Fitting a nanobody to an archaeal TATA-box-binding protein

The chemical problem at this site was to cover exposed hydrophobic side chains on a set of β-strands while accommodating the charged and polar loops beside them. The target was an archaeal TATA-box-binding protein, possibly a single domain of it, and the binder was a nanobody of 123 residues. All structures and effects came from computational prediction, and none was confirmed by experiment.

Target sequence: MKRINFRIENIVASANLGMELDLYTLGKKLANVEYEPEQFPGAILKLRNPRASLLLFKNGKIICTGCRTEKEVRKAINQAVAILRKAQKK

Starting nanobody: QVQLQESGGGLVQAGGSLRLSCTASGRTSSILALGWFRQAPGKEREFVATVTLLVDTTDYADSVKGRFTISRDNAKNTVYLQMNSLKPEDTAVYYCAAKGLRNMFRLSRYDYWGQGTQVTVSS

A model of the two together, with the target as the first chain:
């Protein structure tokens, strides 16, 4: 039987960060966060390494896209948590 | 490739209630979020409520929080907007909108729009 090779080009994952997010503050403090609540209630955080986009909701749920491996997804989510916790401290 | 059809609009007295329905047909499995917008005469269209299917999360504009509830019946590909304690300021054409994967990460972009249903709240 001929083996069919494939490559994962994108992973879309959801997660619950277990913390509430102040999307207004995040959008004001972070240049890589886009927040337009008059259009959609989520905010977009863009990461470079790994290259990922995360849709953030006030309740701490997220959708992560742009990664090609599970390791990259985990790295992106962990990086996002660190960024978000730091930004929400005063 | 998705059609959205609103129903349930009408005339109601202030303090009353209405329930809007939005039924999706076509490639409905491609829908990742559904929501409601409204547009009053002479005003810009404004966000009302959404449900984001991947994370089962509902969200509301501040002006309708506590009075409006979005819900869904997946078997019927239908989203509802229960509107209670209606005010004259709620008078508008209400539109159903949906996001697929193409625009899920583009905040202002929605892939599909319904034709709208009129809600009129008299004082």
């Amino acid at each position: 039987m001929k083996r069919i090779n494939f490559r994962i080009e994108n992973i879309v994952a959801s997660a619950n960060l277990g913390m509430e997010l102040d999307l207004y503050t995040l959008g004001k403090k972070l240049a890589n966060v886009e927040y337009e609540p008059e259009q959609f209630p989520g905010a977009i955080l863009k990461l470079r390494n790994p290259r990922a986009s995360l849709l953030l909701f006030k309740n701490g749920k997220i959708i992560c896209t742009g990664c090609r491996t599970e390791k990259e997804v985990r790295k992106a989510i962990n990086q996002a948590v660190a960024i978000l916790r730091k930004a929400q401290k005063k | 490739q998705v059609q959205l059809q609103e129903s349930g609009g009408g005339l109601v007295q202030a303090g009353g209630s209405l329930r809007l329905s939005c039924t999706a047909s076509g490639r409905t499995s491609s829908i990742l979020a559904l929501g409601w917008f409204r547009q009053a005469p002479g005003k810009e269209r404004e966000f009302v409520a959404t449900v984001t299917l991947l994370v089962d999360t509902t969200d509301y504009a501040d002006s309708v929080k506590g009075r409006f509830t979005i819900s869904r019946d997946n078997a019927k590909n239908t989203v509802y907007l229960q509107m209670n304690s209606l005010k004259p300021e709620d008078t508008a054409v209400y539109y159903c909108a949906a996001k697929g994967l193409r625009n899920m990460f583009r905040l202002s972009r929605y892939d599909y729009w319904g034709q709208g249903t009129q809600v009129t709240v008299s004082s």

Numbering runs sequentially along each chain and follows no antibody scheme. At the start, the binder's CDR2 lay against target F57, K61 and I63, with hydrogen bonds to K61 and N59. Its CDR3 covered the strand surface around target I44 and the loop containing Q39 and F40, while binder F47, T50 and D59 met target P41. A script chose the substitutions, each time from the running best.

Swapping in L101→I/S108→G, both in CDR3, was predicted to make the nanobody a stronger binder, and both were carried forward. Position 101 had no stable target contact with either side chain. Glycine gave up most of the serine's contact with target Q39, while binder M104 newly reached target I63. The loop may have settled differently, but neither substitution could be credited alone.

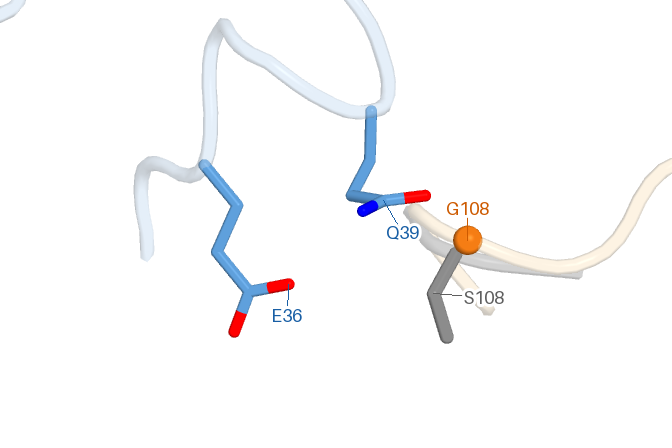
S108→G near target E36 and Q39, with the old side chain in gray, the new in orange and target residues in blue. Throughout, dashed lines are the polar contacts of just the one model drawn; only those that persist from model to model count as bonds in the text.

The L32→F variant's predicted affinity stayed level with the running best, so it was not kept. In CDR1, leucine had only grazed target L55 and I63, whereas phenylalanine packed against both. Binder M104 lost its contact with I63, so one hydrophobic contact may simply have replaced another.

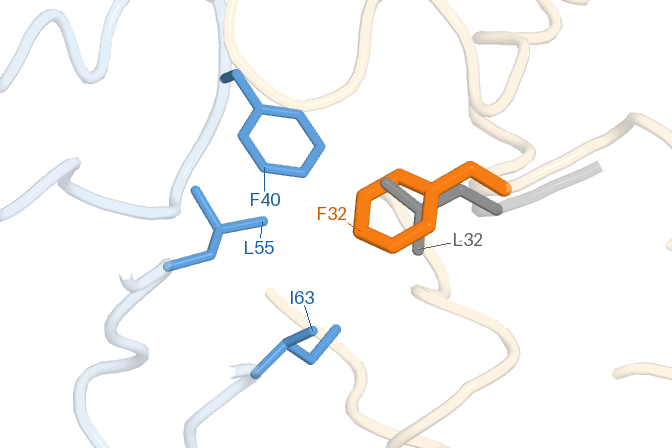
L32→F with target F40, L55 and I63.

For L54→F/Y110→N, the prediction was a steep decline from the running best. Binder L54 in CDR2 had rested on target I63, and Y110 in CDR3 had hydrogen-bonded to the backbone of target Q39. The variant could not be placed reliably on the target. Crowding by the new ring and the shorter reach of asparagine were both plausible causes.

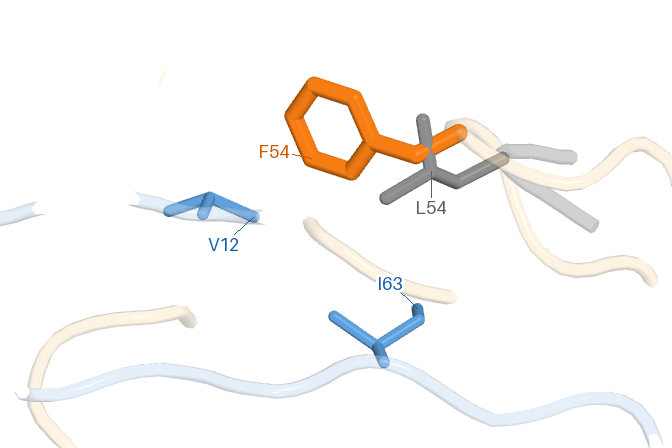
L54→F with target V12 and I63.

Introducing L32→F/D59→A/K99→P/G108→P sharply lowered predicted binding and left no trustworthy bound structure. Binder D59 had packed against target P41, and K99 against target F40. Since L32→F had been tolerated alone, suspicion fell on the trimmed aspartate and on the prolines, which restrict the backbone and could have distorted CDR3.

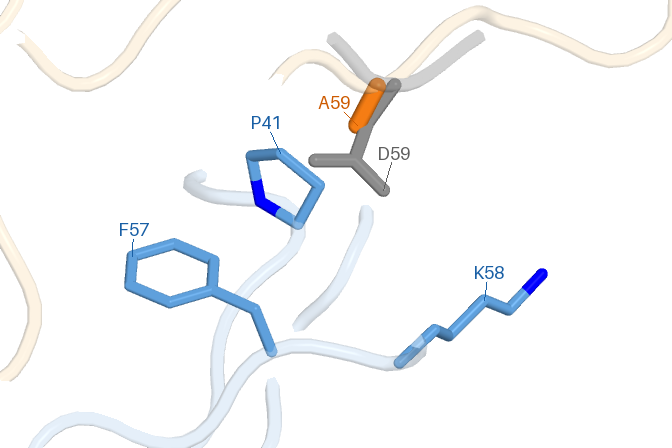
D59→A with target P41, F57 and K58.

Modelled binding after F105→L improved, and this CDR3 substitution joined the running best. Phenylalanine had spread over target I44, S53, L54, L55 and T65, while leucine kept only I44, S53 and T65. The smaller, more flexible side chain perhaps fitted this strand surface more comfortably, despite touching less of it.

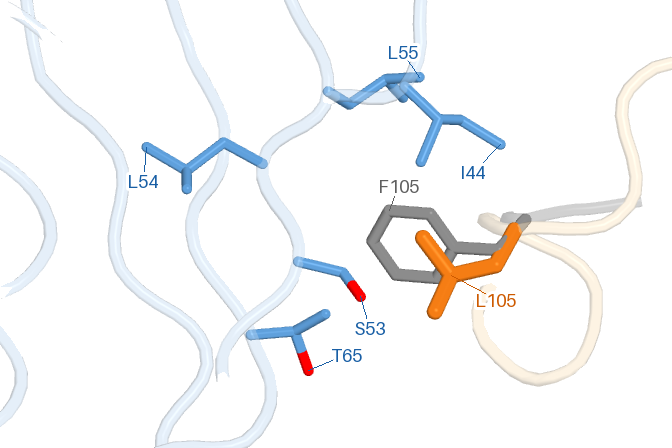
F105→L with target I44, S53, L54, L55 and T65.

The T52→G/L54→Y/L105→I/Y110→F change greatly decreased the binder's predicted affinity. No dependable complex emerged. Glycine removed the side chain that met target F57, tyrosine added bulk by target I63, isoleucine moved the branch point by target I44, and phenylalanine lacked the hydroxyl of binder Y110. The damage could not be apportioned among them.

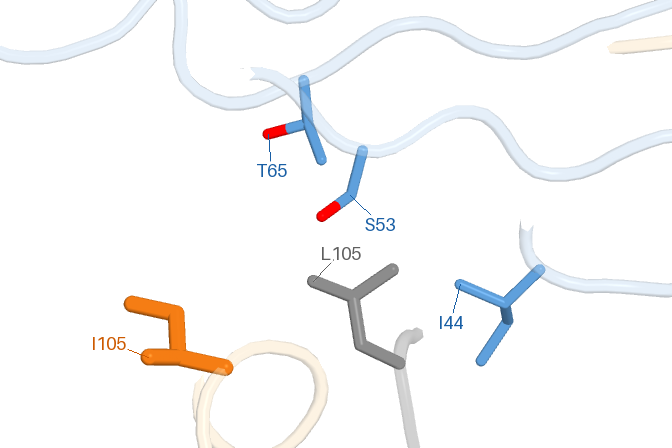
L105→I with target I44, S53 and T65, the variant laid onto the earlier design's pose.

Swapping in T52→I/V55→I, both in CDR2, gave a weaker binder in the prediction. I55 kept valine's packing on target F57, K61 and I63 and its backbone hydrogen bond to K61. I52 reached target F40 as well as F57, and binder D59 gained a salt bridge to target K58. However, binder A33, F47 and M104 lost their contacts with target F40, P41 and I63 respectively, suggesting that the added bulk had shifted the interface.

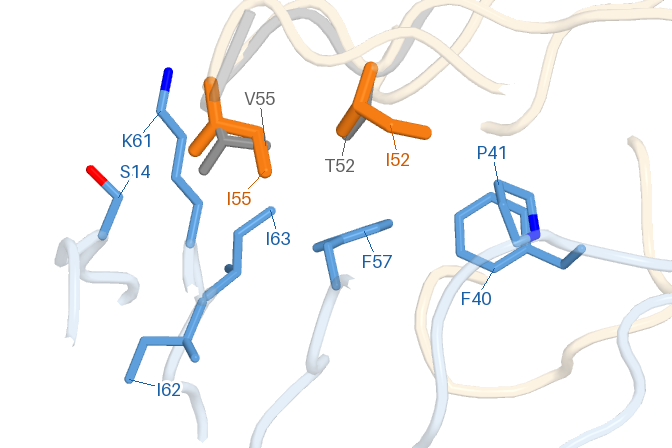
V55→I and T52→I with target F40, F57, K61, I63 and nearby residues.

The K99→Y/L105→M variant's computed affinity sank far below the running best. Both new side chains kept their predecessors' partners, and binder L32 and N103 gained contacts with target I63 and N10. Yet binder Y110 lost its hydrogen bond to target Q39, L107 left target F40, and M104 left I63. CDR3 appeared to have rearranged at the expense of its hold on the target loop.

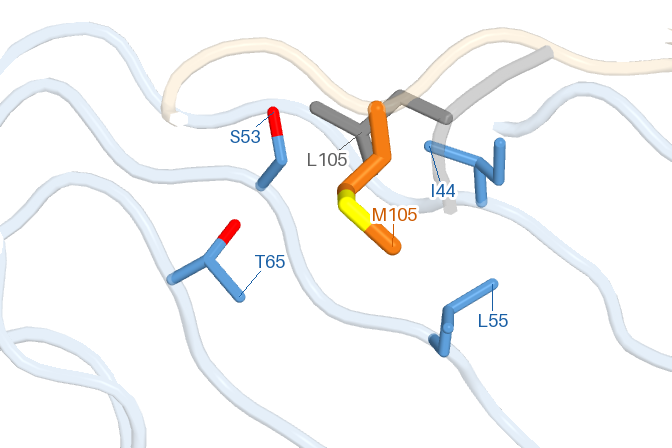
L105→M with target I44, S53, L55 and T65.

The prediction for T50→S/T52→L/V55→E/Y110→L was a large decline, with no credible binding geometry. Glutamate put a charge where valine had packed on target F57, K61 and I63, a burial cost that the lysine might not offset. Leucine at 110 could form no side-chain hydrogen bond, and the changes at 50 and 52, by target P41 and F57, further blurred the cause.

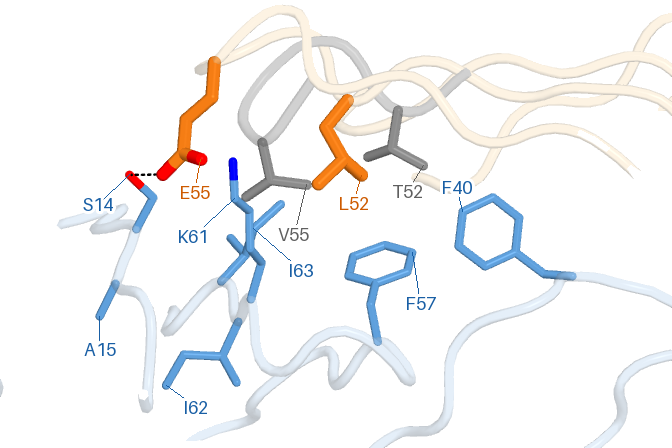
V55→E and T52→L with target F40, F57, K61, I63 and nearby residues.

Introducing V55→I alone left predicted binding intact, and the running best stayed as it was. Isoleucine reproduced valine's packing on target F57, K61 and I63 and the backbone hydrogen bond. The site evidently had room for a slightly larger β-branched residue, with no clear reward.

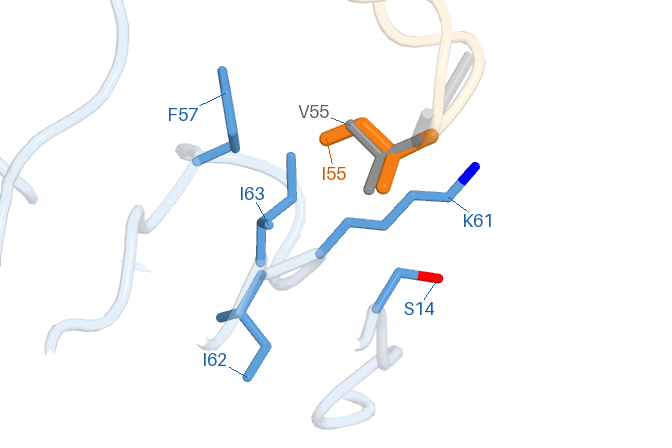
V55→I with target S14, F57, K61, I62 and I63.

Modelled binding after T52→I alone deteriorated, which implicated it in the earlier T52→I/V55→I loss. Isoleucine again added target F40 to its contact with F57, and binder D59 again paired with target K58. Binder A33 came away from F40, and binder T57 stopped packing on target F57. The larger side chain seemed to displace its neighbours, and the salt bridge did not compensate.

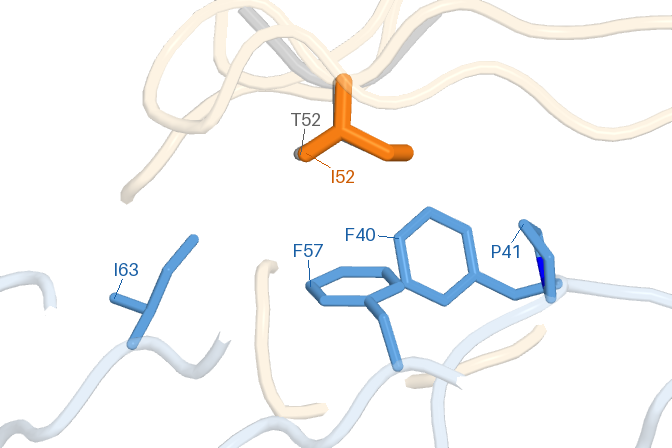
T52→I with target F40, P41, F57 and I63.

Within CDR2, the V55→L/D56→T change cut predicted affinity severely, and the bound position became uncertain. Binder D56 had only brushed target K61, though its charge may have complemented the lysine. Leucine also lacks the β-branch shared by valine and isoleucine, so either shape or charge could have been responsible.

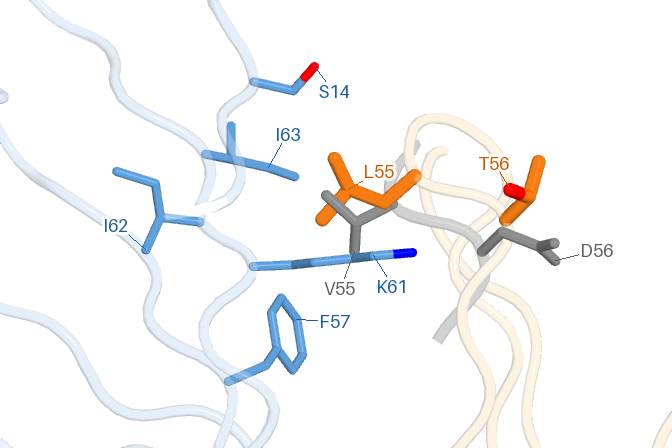
V55→L and D56→T with target S14, F57, K61, I62 and I63.

Swapping in Y110→D left a much weaker binder by prediction. Aspartate made no stable target contact, and the hydrogen bond to the backbone of target Q39 disappeared. Binder K99, M104 and L107 lost target F40, I63 and E34 respectively, while I101, M104 and L105 found new partners. This single substitution suggested that position 110 helped to set the whole of CDR3, and that a short acid was ill suited near the target's glutamate-rich loop.

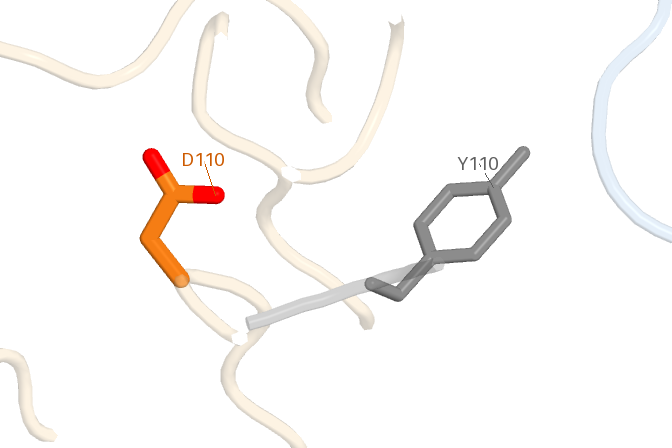
Y110→D, with the old binder laid onto the new pose and no target residue close enough to be drawn.

The D59→E/R106→K variant's expected affinity fell far below the running best. Both substitutions preserved charge, E59 still packed on target P41, and K106 skimmed target I44 as arginine had. The contacts did not explain the loss.

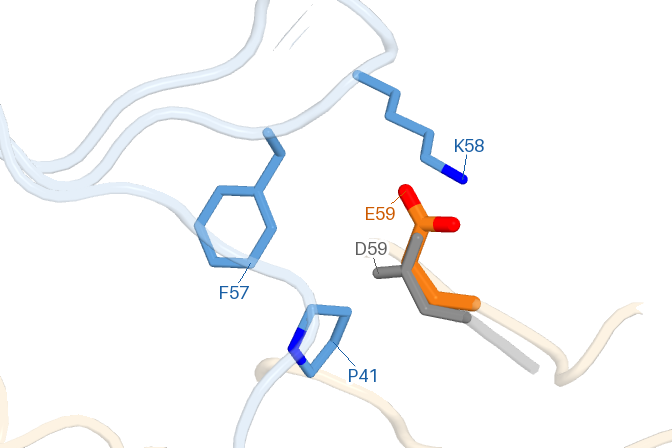
D59→E with target P41, F57 and K58.

For T50→V/D59→T/R106→K/G108→L, a large decline was predicted. V50 packed more closely on target P41, T59 kept its contact there, and L108 reached target E36 and Q39, but binder A33 and L107 both lost target F40. The new packing may have pushed the binder off that ring. Like the preceding variant, this one replaced both D59 and R106, so their roles remained entangled.

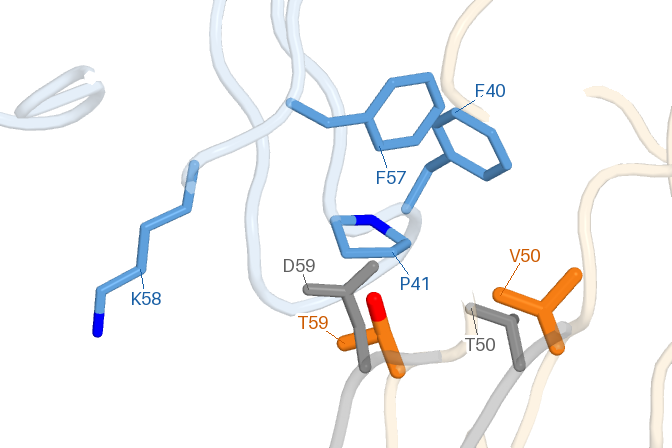
D59→T and T50→V with target F40, P41, F57 and K58.

Introducing L32→F/T50→S/V55→I/Y110→W raised predicted binding, and all four were carried forward. Tryptophan kept the hydrogen bond to the backbone of target Q39 and added packing on target F40. F32 covered target L55 and I63, I55 retained valine's contacts, and S50 remained peripheral to target P41. Binder F47 gained target E38 and M104 moved from target I63 to V12, while A33 and L105 loosened from target F40 and T65. Because L32→F and V55→I had each been neutral, tryptophan was an attractive explanation, but it was never tested alone.

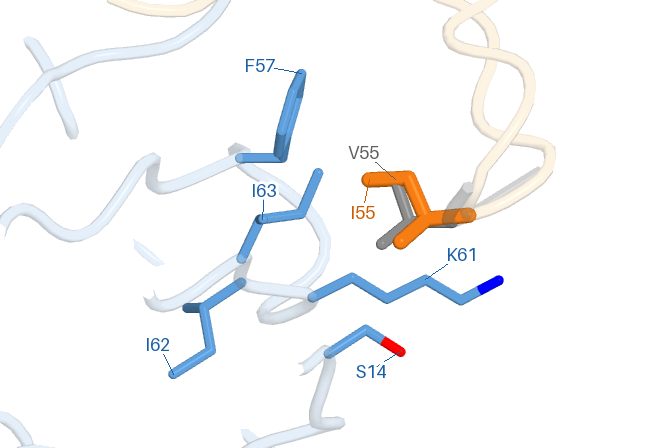
V55→I with target S14, F57, K61, I62 and I63.

Computed binding after F32→A/G108→S deteriorated. Alanine could not maintain the packing on target L55 and I63, and binder M104 lost target V12 and T65. Serine restored contact with target Q39. Uncovering the hydrophobic patch was a plausible cost, although the loss of glycine might also have mattered.

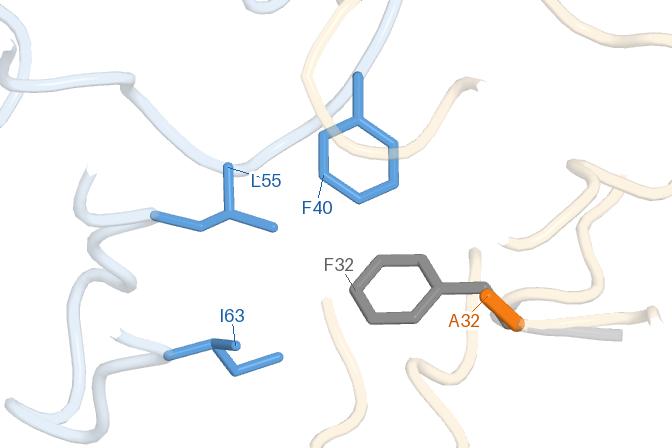
F32→A with target F40, L55 and I63.

The A33→I/D56→Q/G108→Q/W110→N change greatly decreased predicted affinity, leaving no reliable pose. It removed the indole that met target Q39 and F40, neutralised the aspartate near target K61, and enlarged two small residues at the fringe of F40 and Q39. Losing tryptophan fitted the earlier sensitivity of position 110, without excluding the other causes.

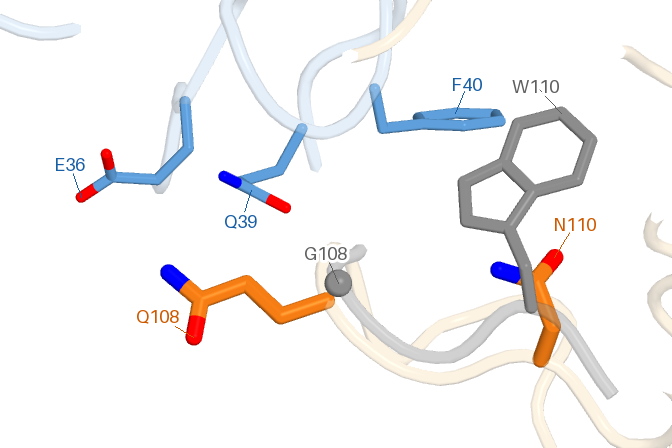
G108→Q and W110→N with target E36, Q39 and F40.

The best design overall carried L32→F/T50→S/V55→I/L101→I/F105→L/S108→G/Y110→W. It was predicted to bind far better than the starting nanobody, with a confidently modelled interface.

Final nanobody: QVQLQESGGGLVQAGGSLRLSCTASGRTSSIFALGWFRQAPGKEREFVASVTLLIDTTDYADSVKGRFTISRDNAKNTVYLQMNSLKPEDTAVYYCAAKGIRNMLRLGRWDYWGQGTQVTVSS

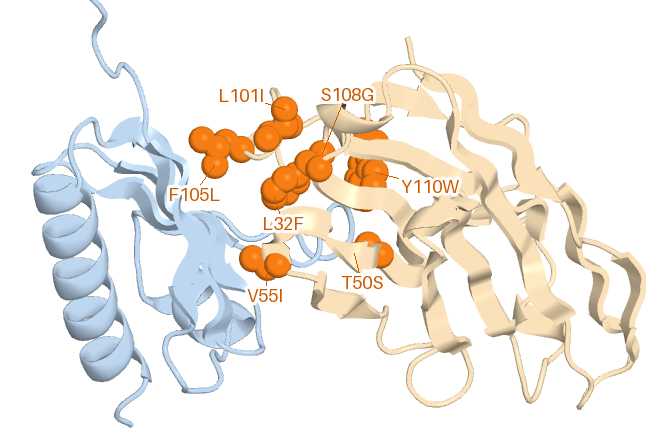
The final complex, with the target in pale blue, the binder in pale orange and side chains that differ from the start as orange spheres.

The predictions favored a binder that held the target's loop with a large aromatic hydrogen-bond donor at position 110, tyrosine or tryptophan, directed at the backbone of Q39. Binder K99 and L107 also packed on target F40, and F47 and D59 on target P41. On the strands, the predictions favored well-fitted hydrophobic side chains: leucine over phenylalanine at 105 against target I44, leucine or phenylalanine at 32 by target L55 and I63, and valine or isoleucine at 55 against target F57, K61 and I63. Binder L54, T57 and M104 completed the surface, and threonine was preferred to isoleucine at 52.

The clearest things to avoid were a short acid at 110 and the extra bulk of isoleucine at 52. Aromatics at 54, prolines in CDR3, large residues at 108 and replacements of D56, D59, K99 or R106 appeared only in poorly performing combinations, so they warranted caution without individual proof. Added contacts often brought no predicted gain when existing ones were lost, especially around target F40.